Interviewer: How does a small helical protein hold on to strands where oily side chains lie right beside charged ones? That is the problem at this site on NADH-quinone oxidoreductase subunit C from Candidatus Bathyarchaeota archaeon.

The target sequence is: MIEVLNSLRDLLGSDLFDFYRDRYGRYYLLTKAERILDVVGLIVKFDGRFIALSANDLGSLGFELIYHFDFSGFGEPHVVSIKVRVSRENPVIKSIVNIVEAANWAEREIMELMGVKFEGHPDPRRLFLPYAWPKEEVA

The starting minibinder, 68 residues long, is: SRREREIRAALVDYLVRVFGESEEEARRVFREVAENERLSRFLFREFTRSVGGPESLEELRRILRSFQ

Designer: It has to cover nonpolar surface while leaving each charge a partner or access to water. All the structures and binding outcomes here are computer predictions of the interface, and none is measured. Each step is compared with the baseline, the best design so far.

Interviewer: We begin with R17F, V29Y and R38K. Binder Arg17 lies against target Phe17, Val29 against target Ser60 and Leu61, and Arg38 grazes target Asp57.

Designer: The variant ranks far worse. It has no reliable placement, so crowding by the new rings is only a guess.

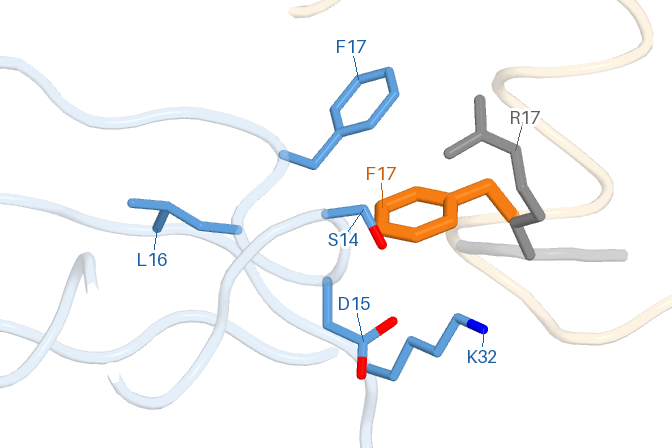
R17F near target Leu16, Phe17 and Lys32, with the old side chain gray, the new one orange and target residues blue. In every panel, a dashed line is a polar contact in that particular model; the discussion ignores those that don't recur across predictions.

Interviewer: What about R17Q, E32R and F42W? Binder Arg17 meets target Phe17, Glu32 hydrogen-bonds to target Ser60, and Phe42, in helix 3, covers target Leu58 and Leu61.

Designer: This ranks better and becomes the baseline. Gln17 and Arg32 keep their neighbours, minus the hydrogen bond. Trp42 covers both leucines and reaches target Arg85. Its broader ring may help, though the step doesn't isolate it.

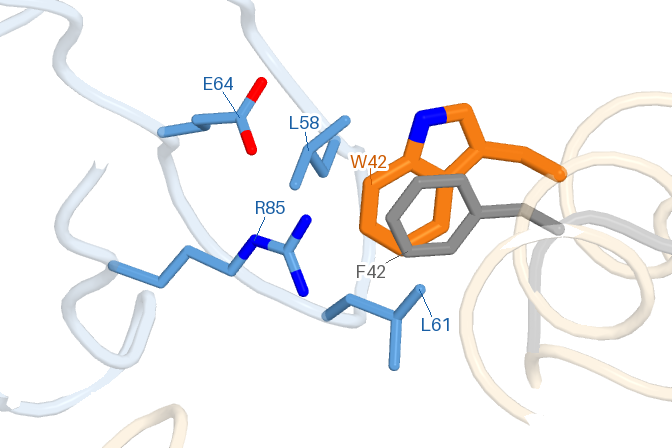
F42W beside target Leu58, Leu61, Glu64 and Arg85.

Interviewer: Next come F19W, E21N and W42D. Binder Phe19 and Trp42 share target Leu58, Leu61 and Arg85, while loop residue Glu21 sits near target Glu89.

Designer: Together they rank far worse. Trp19 keeps much of the packing and Asn21 hydrogen-bonds to target Glu89, but Asp42 makes no lasting contact, and binder Tyr14 loses its hydrogen bond to target Arg85. Removing a ring from the leucines is a likely cost.

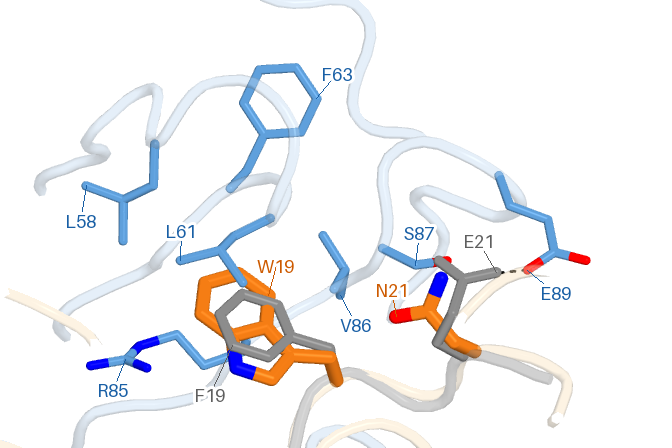
F19W and E21N with target Leu58, Leu61, Arg85 and Glu89.

Interviewer: And Q17D, V29M, E46Q and R49L? Binder Gln17 touches target Phe17, and Val29 target Ser60 and Leu61. Glu46 forms salt bridges with target Lys83 and Arg85, as Arg49 does with target Asp18.

Designer: That set ranks far worse, with no trustworthy complex to inspect. Neutral side chains cannot form those salt bridges, which may matter.

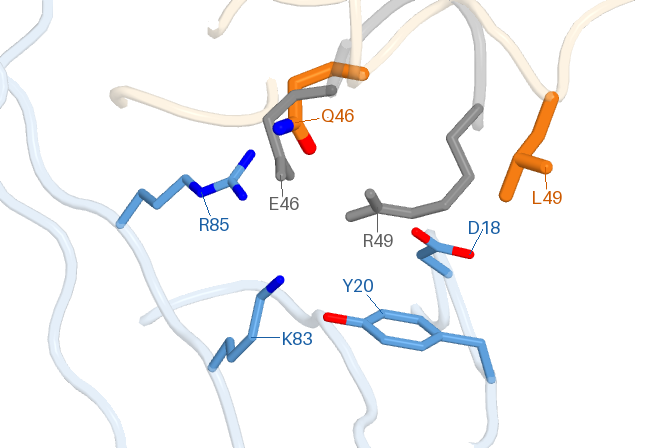
R49L and E46Q, laid onto the earlier pose, near target Asp18, Tyr20, Lys83 and Arg85.

Interviewer: Take V18M, F19M and V29A. In helix 1, binder Val18 nestles against target Phe17, Leu30 and Arg85, and Phe19 adds a backbone hydrogen bond with target Ser87 to its packing. Val29 meets target Ser60 and Leu61.

Designer: The result ranks far worse. Met18 keeps its partners, but Met19 loses the backbone bond along with target Leu58 and Leu61, and Ala29 also leaves that last leucine. A flexible chain may replace a flat ring poorly.

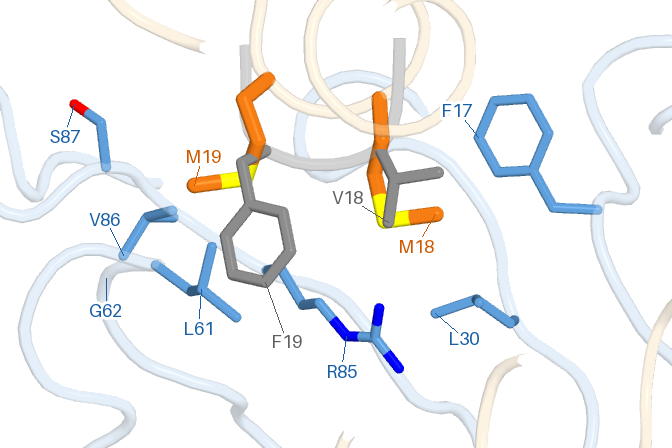
F19M and V18M among target Phe17, Leu30, Leu61, Arg85 and Ser87.

Interviewer: How do Y14N, V33W, L39Q and R49M fare? Binder Tyr14 bonds to target Arg85, Val33 touches target Leu61, Leu39 target Leu58 and Leu61, and Arg49 pairs with target Asp18.

Designer: They rank far worse, and the binder's position becomes uncertain. Polar links and oily contacts change together, so no single cause stands out.

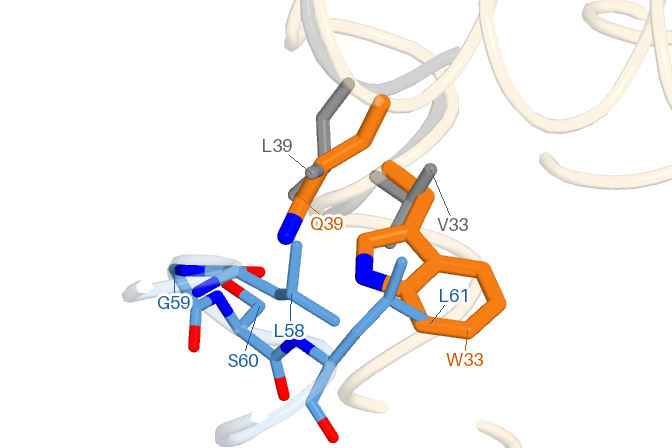
L39Q and V33W, overlaid on the earlier pose, by target Leu58, Ser60 and Leu61.

Interviewer: Now L39V, R49H and S50Y, all in helix 3. Binder Leu39 rests on those two leucines, Arg49 meets target Asp18 and Tyr20, and Ser50 brushes target Phe17 and Asp18.

Designer: This one ranks worse. Val39 still reaches both leucines, but neither His49 nor Tyr50 holds a contact, which points toward the lost salt bridge.

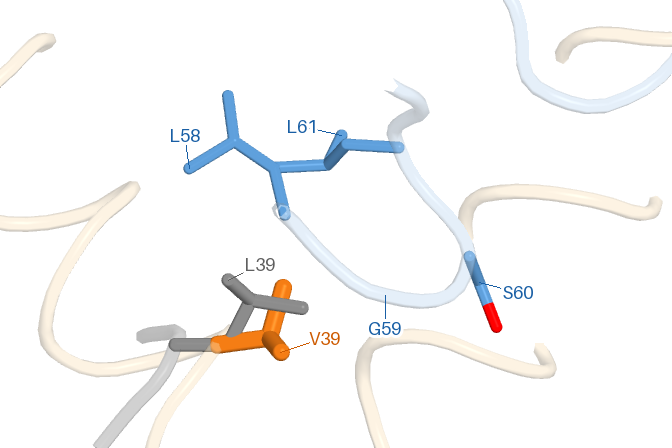
L39V next to target Leu58, Gly59, Ser60 and Leu61.

Interviewer: What of V18I, V33S, L39Q and R49S? Binder Val18 lies by target Phe17 and Leu30, Val33 and Leu39 share target Leu61, and Arg49 has its salt bridge.

Designer: The combination ranks far worse and finds no convincing arrangement. Polar replacements probably suit the leucine surface poorly, and serine cannot supply the charge.

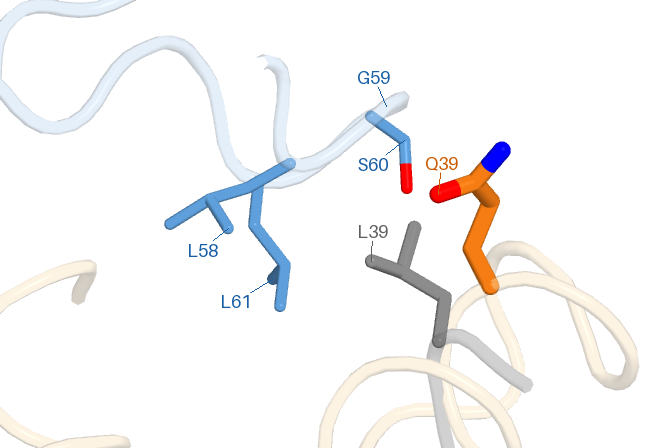
L39Q with target Leu58, Gly59, Ser60 and Leu61.

Interviewer: Consider Q17K, V18D, E21T and W42Y. Binder Gln17 and Val18 touch target Phe17, Glu21 is near target Glu89, and Trp42 spans target Leu58, Leu61 and Arg85.

Designer: It ranks far worse, despite new polar links. Binder Asp18 forms a salt bridge with target Arg85, and Tyr42 hydrogen-bonds to target Glu64 and Arg85. But the aspartate no longer reaches target Leu30, and stripping water from a charge in an oily spot may cost more than pairing repays.

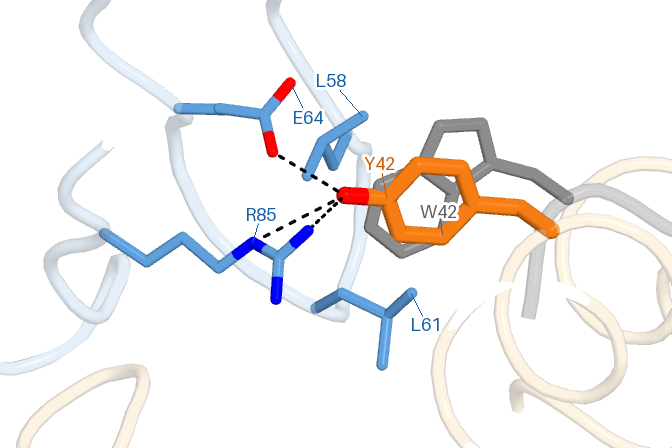
W42Y beside target Leu58, Leu61, Glu64 and Arg85.

Interviewer: Then F19T, E25Y and E46Y? Binder Phe19 covers target Leu58 and Leu61, Glu25 touches target Glu89, and Glu46 pairs with target Lys83 and Arg85.

Designer: These rank far worse, leaving no dependable structure. Losing either the ring's packing or the salt bridges could be responsible.

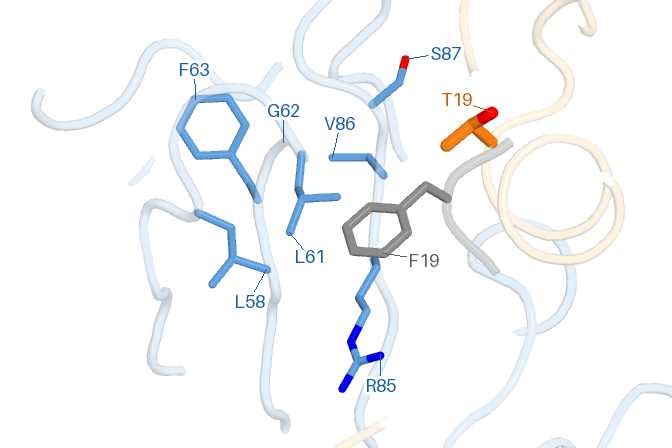
F19T, placed on the earlier pose, among target Leu58, Leu61, Arg85 and Ser87.

Interviewer: Another step brings V18K, R32K and R49K. Binder Val18 contacts target Phe17, Leu30 and Arg85, Arg32 target Ser60, and Arg49 target Asp18 and Tyr20.

Designer: The lysines rank far worse, with the binding position unresolved. Two mutations preserve charge, so suspicion falls on Lys18, which would bring a positive charge close to the target's arginine.

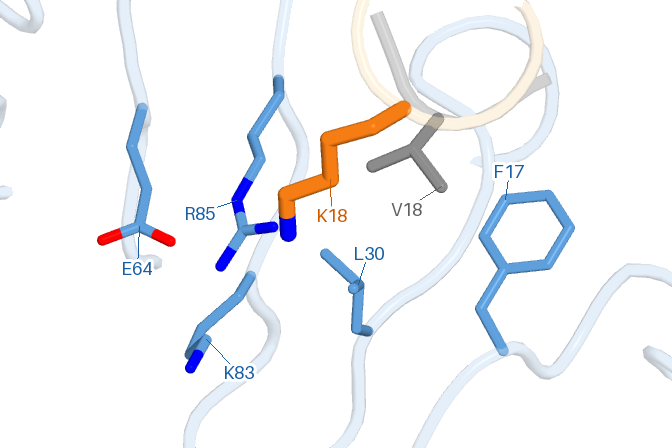
V18K, superimposed on the earlier pose, near target Phe17, Leu30 and Arg85.

Interviewer: What happens with R2E, E21M, S22P and S50A? Binder Arg2 and Ser22 have no regular partners, Glu21 neighbours target Glu89, and Ser50 skims target Phe17 and Asp18.

Designer: The design ranks better, and all four are carried forward. Met21 settles against target Ser87, Ala50 against target Asp18, and binder Arg28 gains a salt bridge with target Glu89. Relief of repulsion between the glutamates is plausible, though proline could also steady the loop.

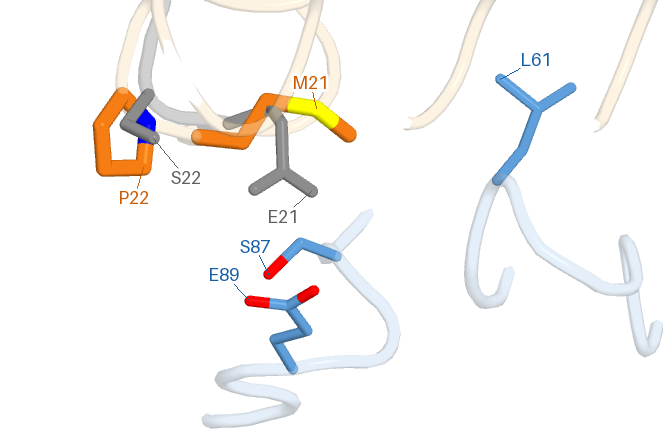
E21M and S22P with target Leu61, Ser87 and Glu89.

Interviewer: On that baseline come A9E, R28Q and L39V. Binder Ala9 has no lasting contact, Arg28 has that salt bridge, and Leu39 touches target Leu58 and Leu61.

Designer: This ranks better and is the new baseline, even though Gln28 gives up the bridge. Val39 retains both leucines, while binder Arg38 gains a hydrogen bond to the backbone of target Asp57, and Arg49 one to target Tyr20. Helix 3 may sit more favorably. L39V also appears in an earlier step that ranks worse, which suggests its companions there carry the cost.

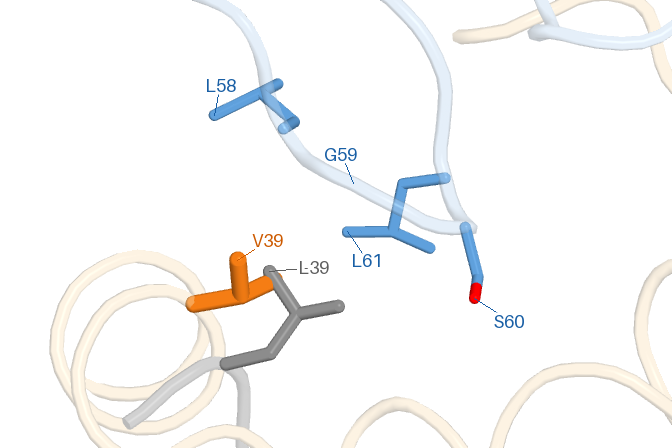
L39V alongside target Leu58, Gly59, Ser60 and Leu61.

Interviewer: How about V18I, F19L and R32Y? Binder Val18 meets target Phe17, Leu30 and Arg85. Phe19 covers target Leu58 and Leu61 and bonds to target Ser87, and Arg32 now hydrogen-bonds to target Ser60.

Designer: That trio ranks far worse. Ile18 keeps its neighbours, but Leu19 loses both leucines and the backbone bond, and Tyr32 hardly reaches the serine. As with methionine, the missing ring at 19 is a likely contributor.

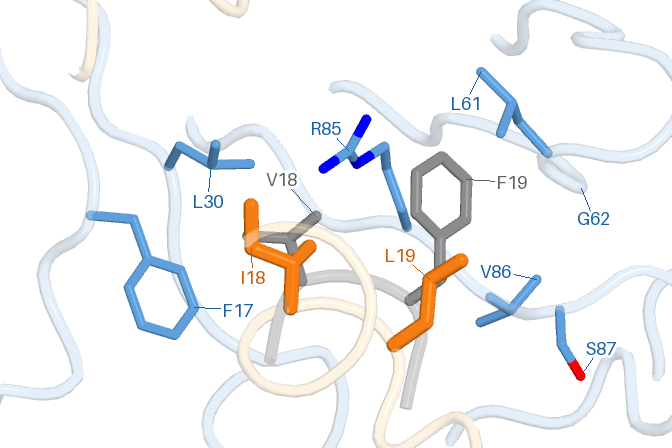
F19L and V18I among target Phe17, Leu30, Leu61, Arg85 and Val86.

Interviewer: Q17R, R32E and W42F restore starting residues. Binder Gln17 touches target Phe17, Arg32 target Ser60, and Trp42 target Leu58, Leu61 and Arg85.

Designer: Going back ranks worse. Arg17 adds a hydrogen bond to the backbone of target Ser14, but Glu32 lacks the one to target Ser60, and Phe42 misses target Leu61. This supports the earlier three mutations as a group.

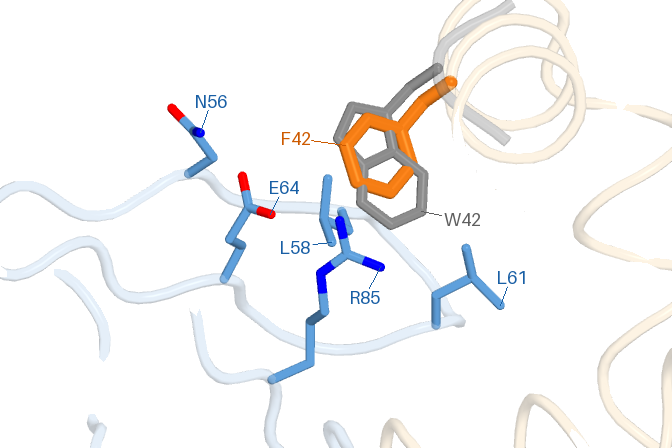
W42F near target Leu58, Leu61, Glu64 and Arg85.

Interviewer: And V18D, V33Y and A50R? Binder Val18 sits against target Phe17 and Leu30, Val33 against target Leu61, and Ala50 against target Asp18.

Designer: They rank far worse, and no clear complex emerges. A charge at binder position 18 may again be costly, though the two bulkier residues could also interfere.

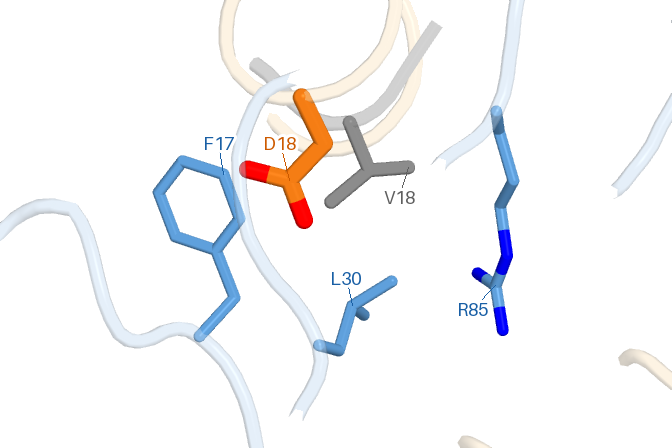
V18D, laid over the earlier pose, with target Phe17, Leu30 and Arg85.

Interviewer: What comes of F19Q, R32N and W42L? Binder Phe19 and Trp42 share target Leu58, Leu61 and Arg85, and Arg32 bonds to target Ser60.

Designer: The variant ranks far worse and cannot be placed with confidence. Removing both rings probably leaves too little cover for the leucines.

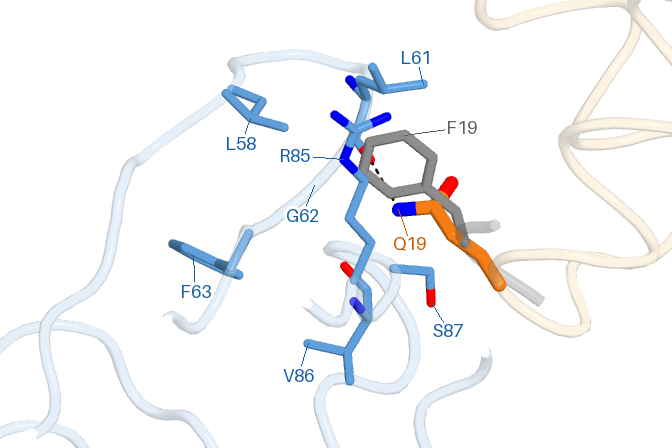
F19Q beside target Leu58, Leu61, Arg85 and Ser87.

Interviewer: Now Q17R, N36D and E46N. Binder Gln17 touches target Phe17, loop residue Asn36 has no stable partner, and Glu46 bridges target Lys83 and Arg85.

Designer: Here the design ranks worse. Arg17 keeps its contact and Asp36 makes none, while Asn46 offers only a hydrogen bond to target Arg85. The lost charge pairing is the likeliest reason.

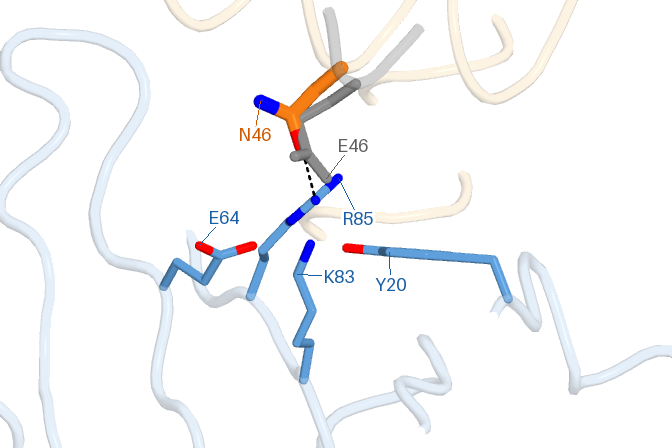
E46N with target Tyr20, Glu64, Lys83 and Arg85.

Interviewer: Which design stands best overall?

Designer: The one carrying R2E, A9E, R17Q, E21M, S22P, R28Q, E32R, L39V, F42W and S50A. It ranks far better than the start, and its predicted interface is confident.

Its sequence is: SEREREIREALVDYLVQVFGMPEEEARQVFRRVAENERVSRWLFREFTRAVGGPESLEELRRILRSFQ

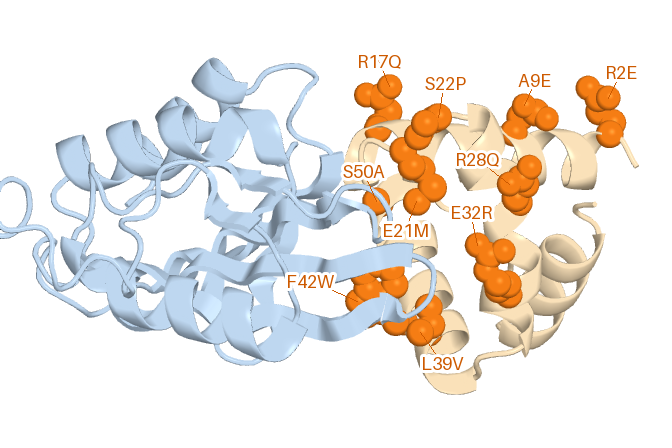
The whole final complex, with the target pale blue, the binder pale orange and side chains that differ from the start as orange spheres.

Interviewer: So what does this target want from a binder?

Designer: The predictions favor aromatic cover over target Leu58, Leu61 and Arg85, supplied by binder Phe19 and Trp42, with the backbone of Phe19 bonded to target Ser87. Around them go compact nonpolar residues: binder Val18 against target Phe17 and Leu30, and Val33 and Val39 by target Leu61.

Among the polar contacts, they favor an acid at binder position 46 for target Lys83 and Arg85, arginine at 49 for target Asp18 and Tyr20, and hydrogen bonds from binder Tyr14 to target Arg85 and from binder Arg32 to target Ser60. Uncharged methionine at binder position 21 appears to suit the edge near target Glu89.

Because the mutations come in groups, each preference is an inference. Still, the predictions argue against a charge at binder position 18, a nonaromatic residue at 19 or 42, glutamine at 39, and neutralizing 46 or 49. Extra polar contacts alone are not enough to improve predicted binding, so preserve the nonpolar packing when adding them.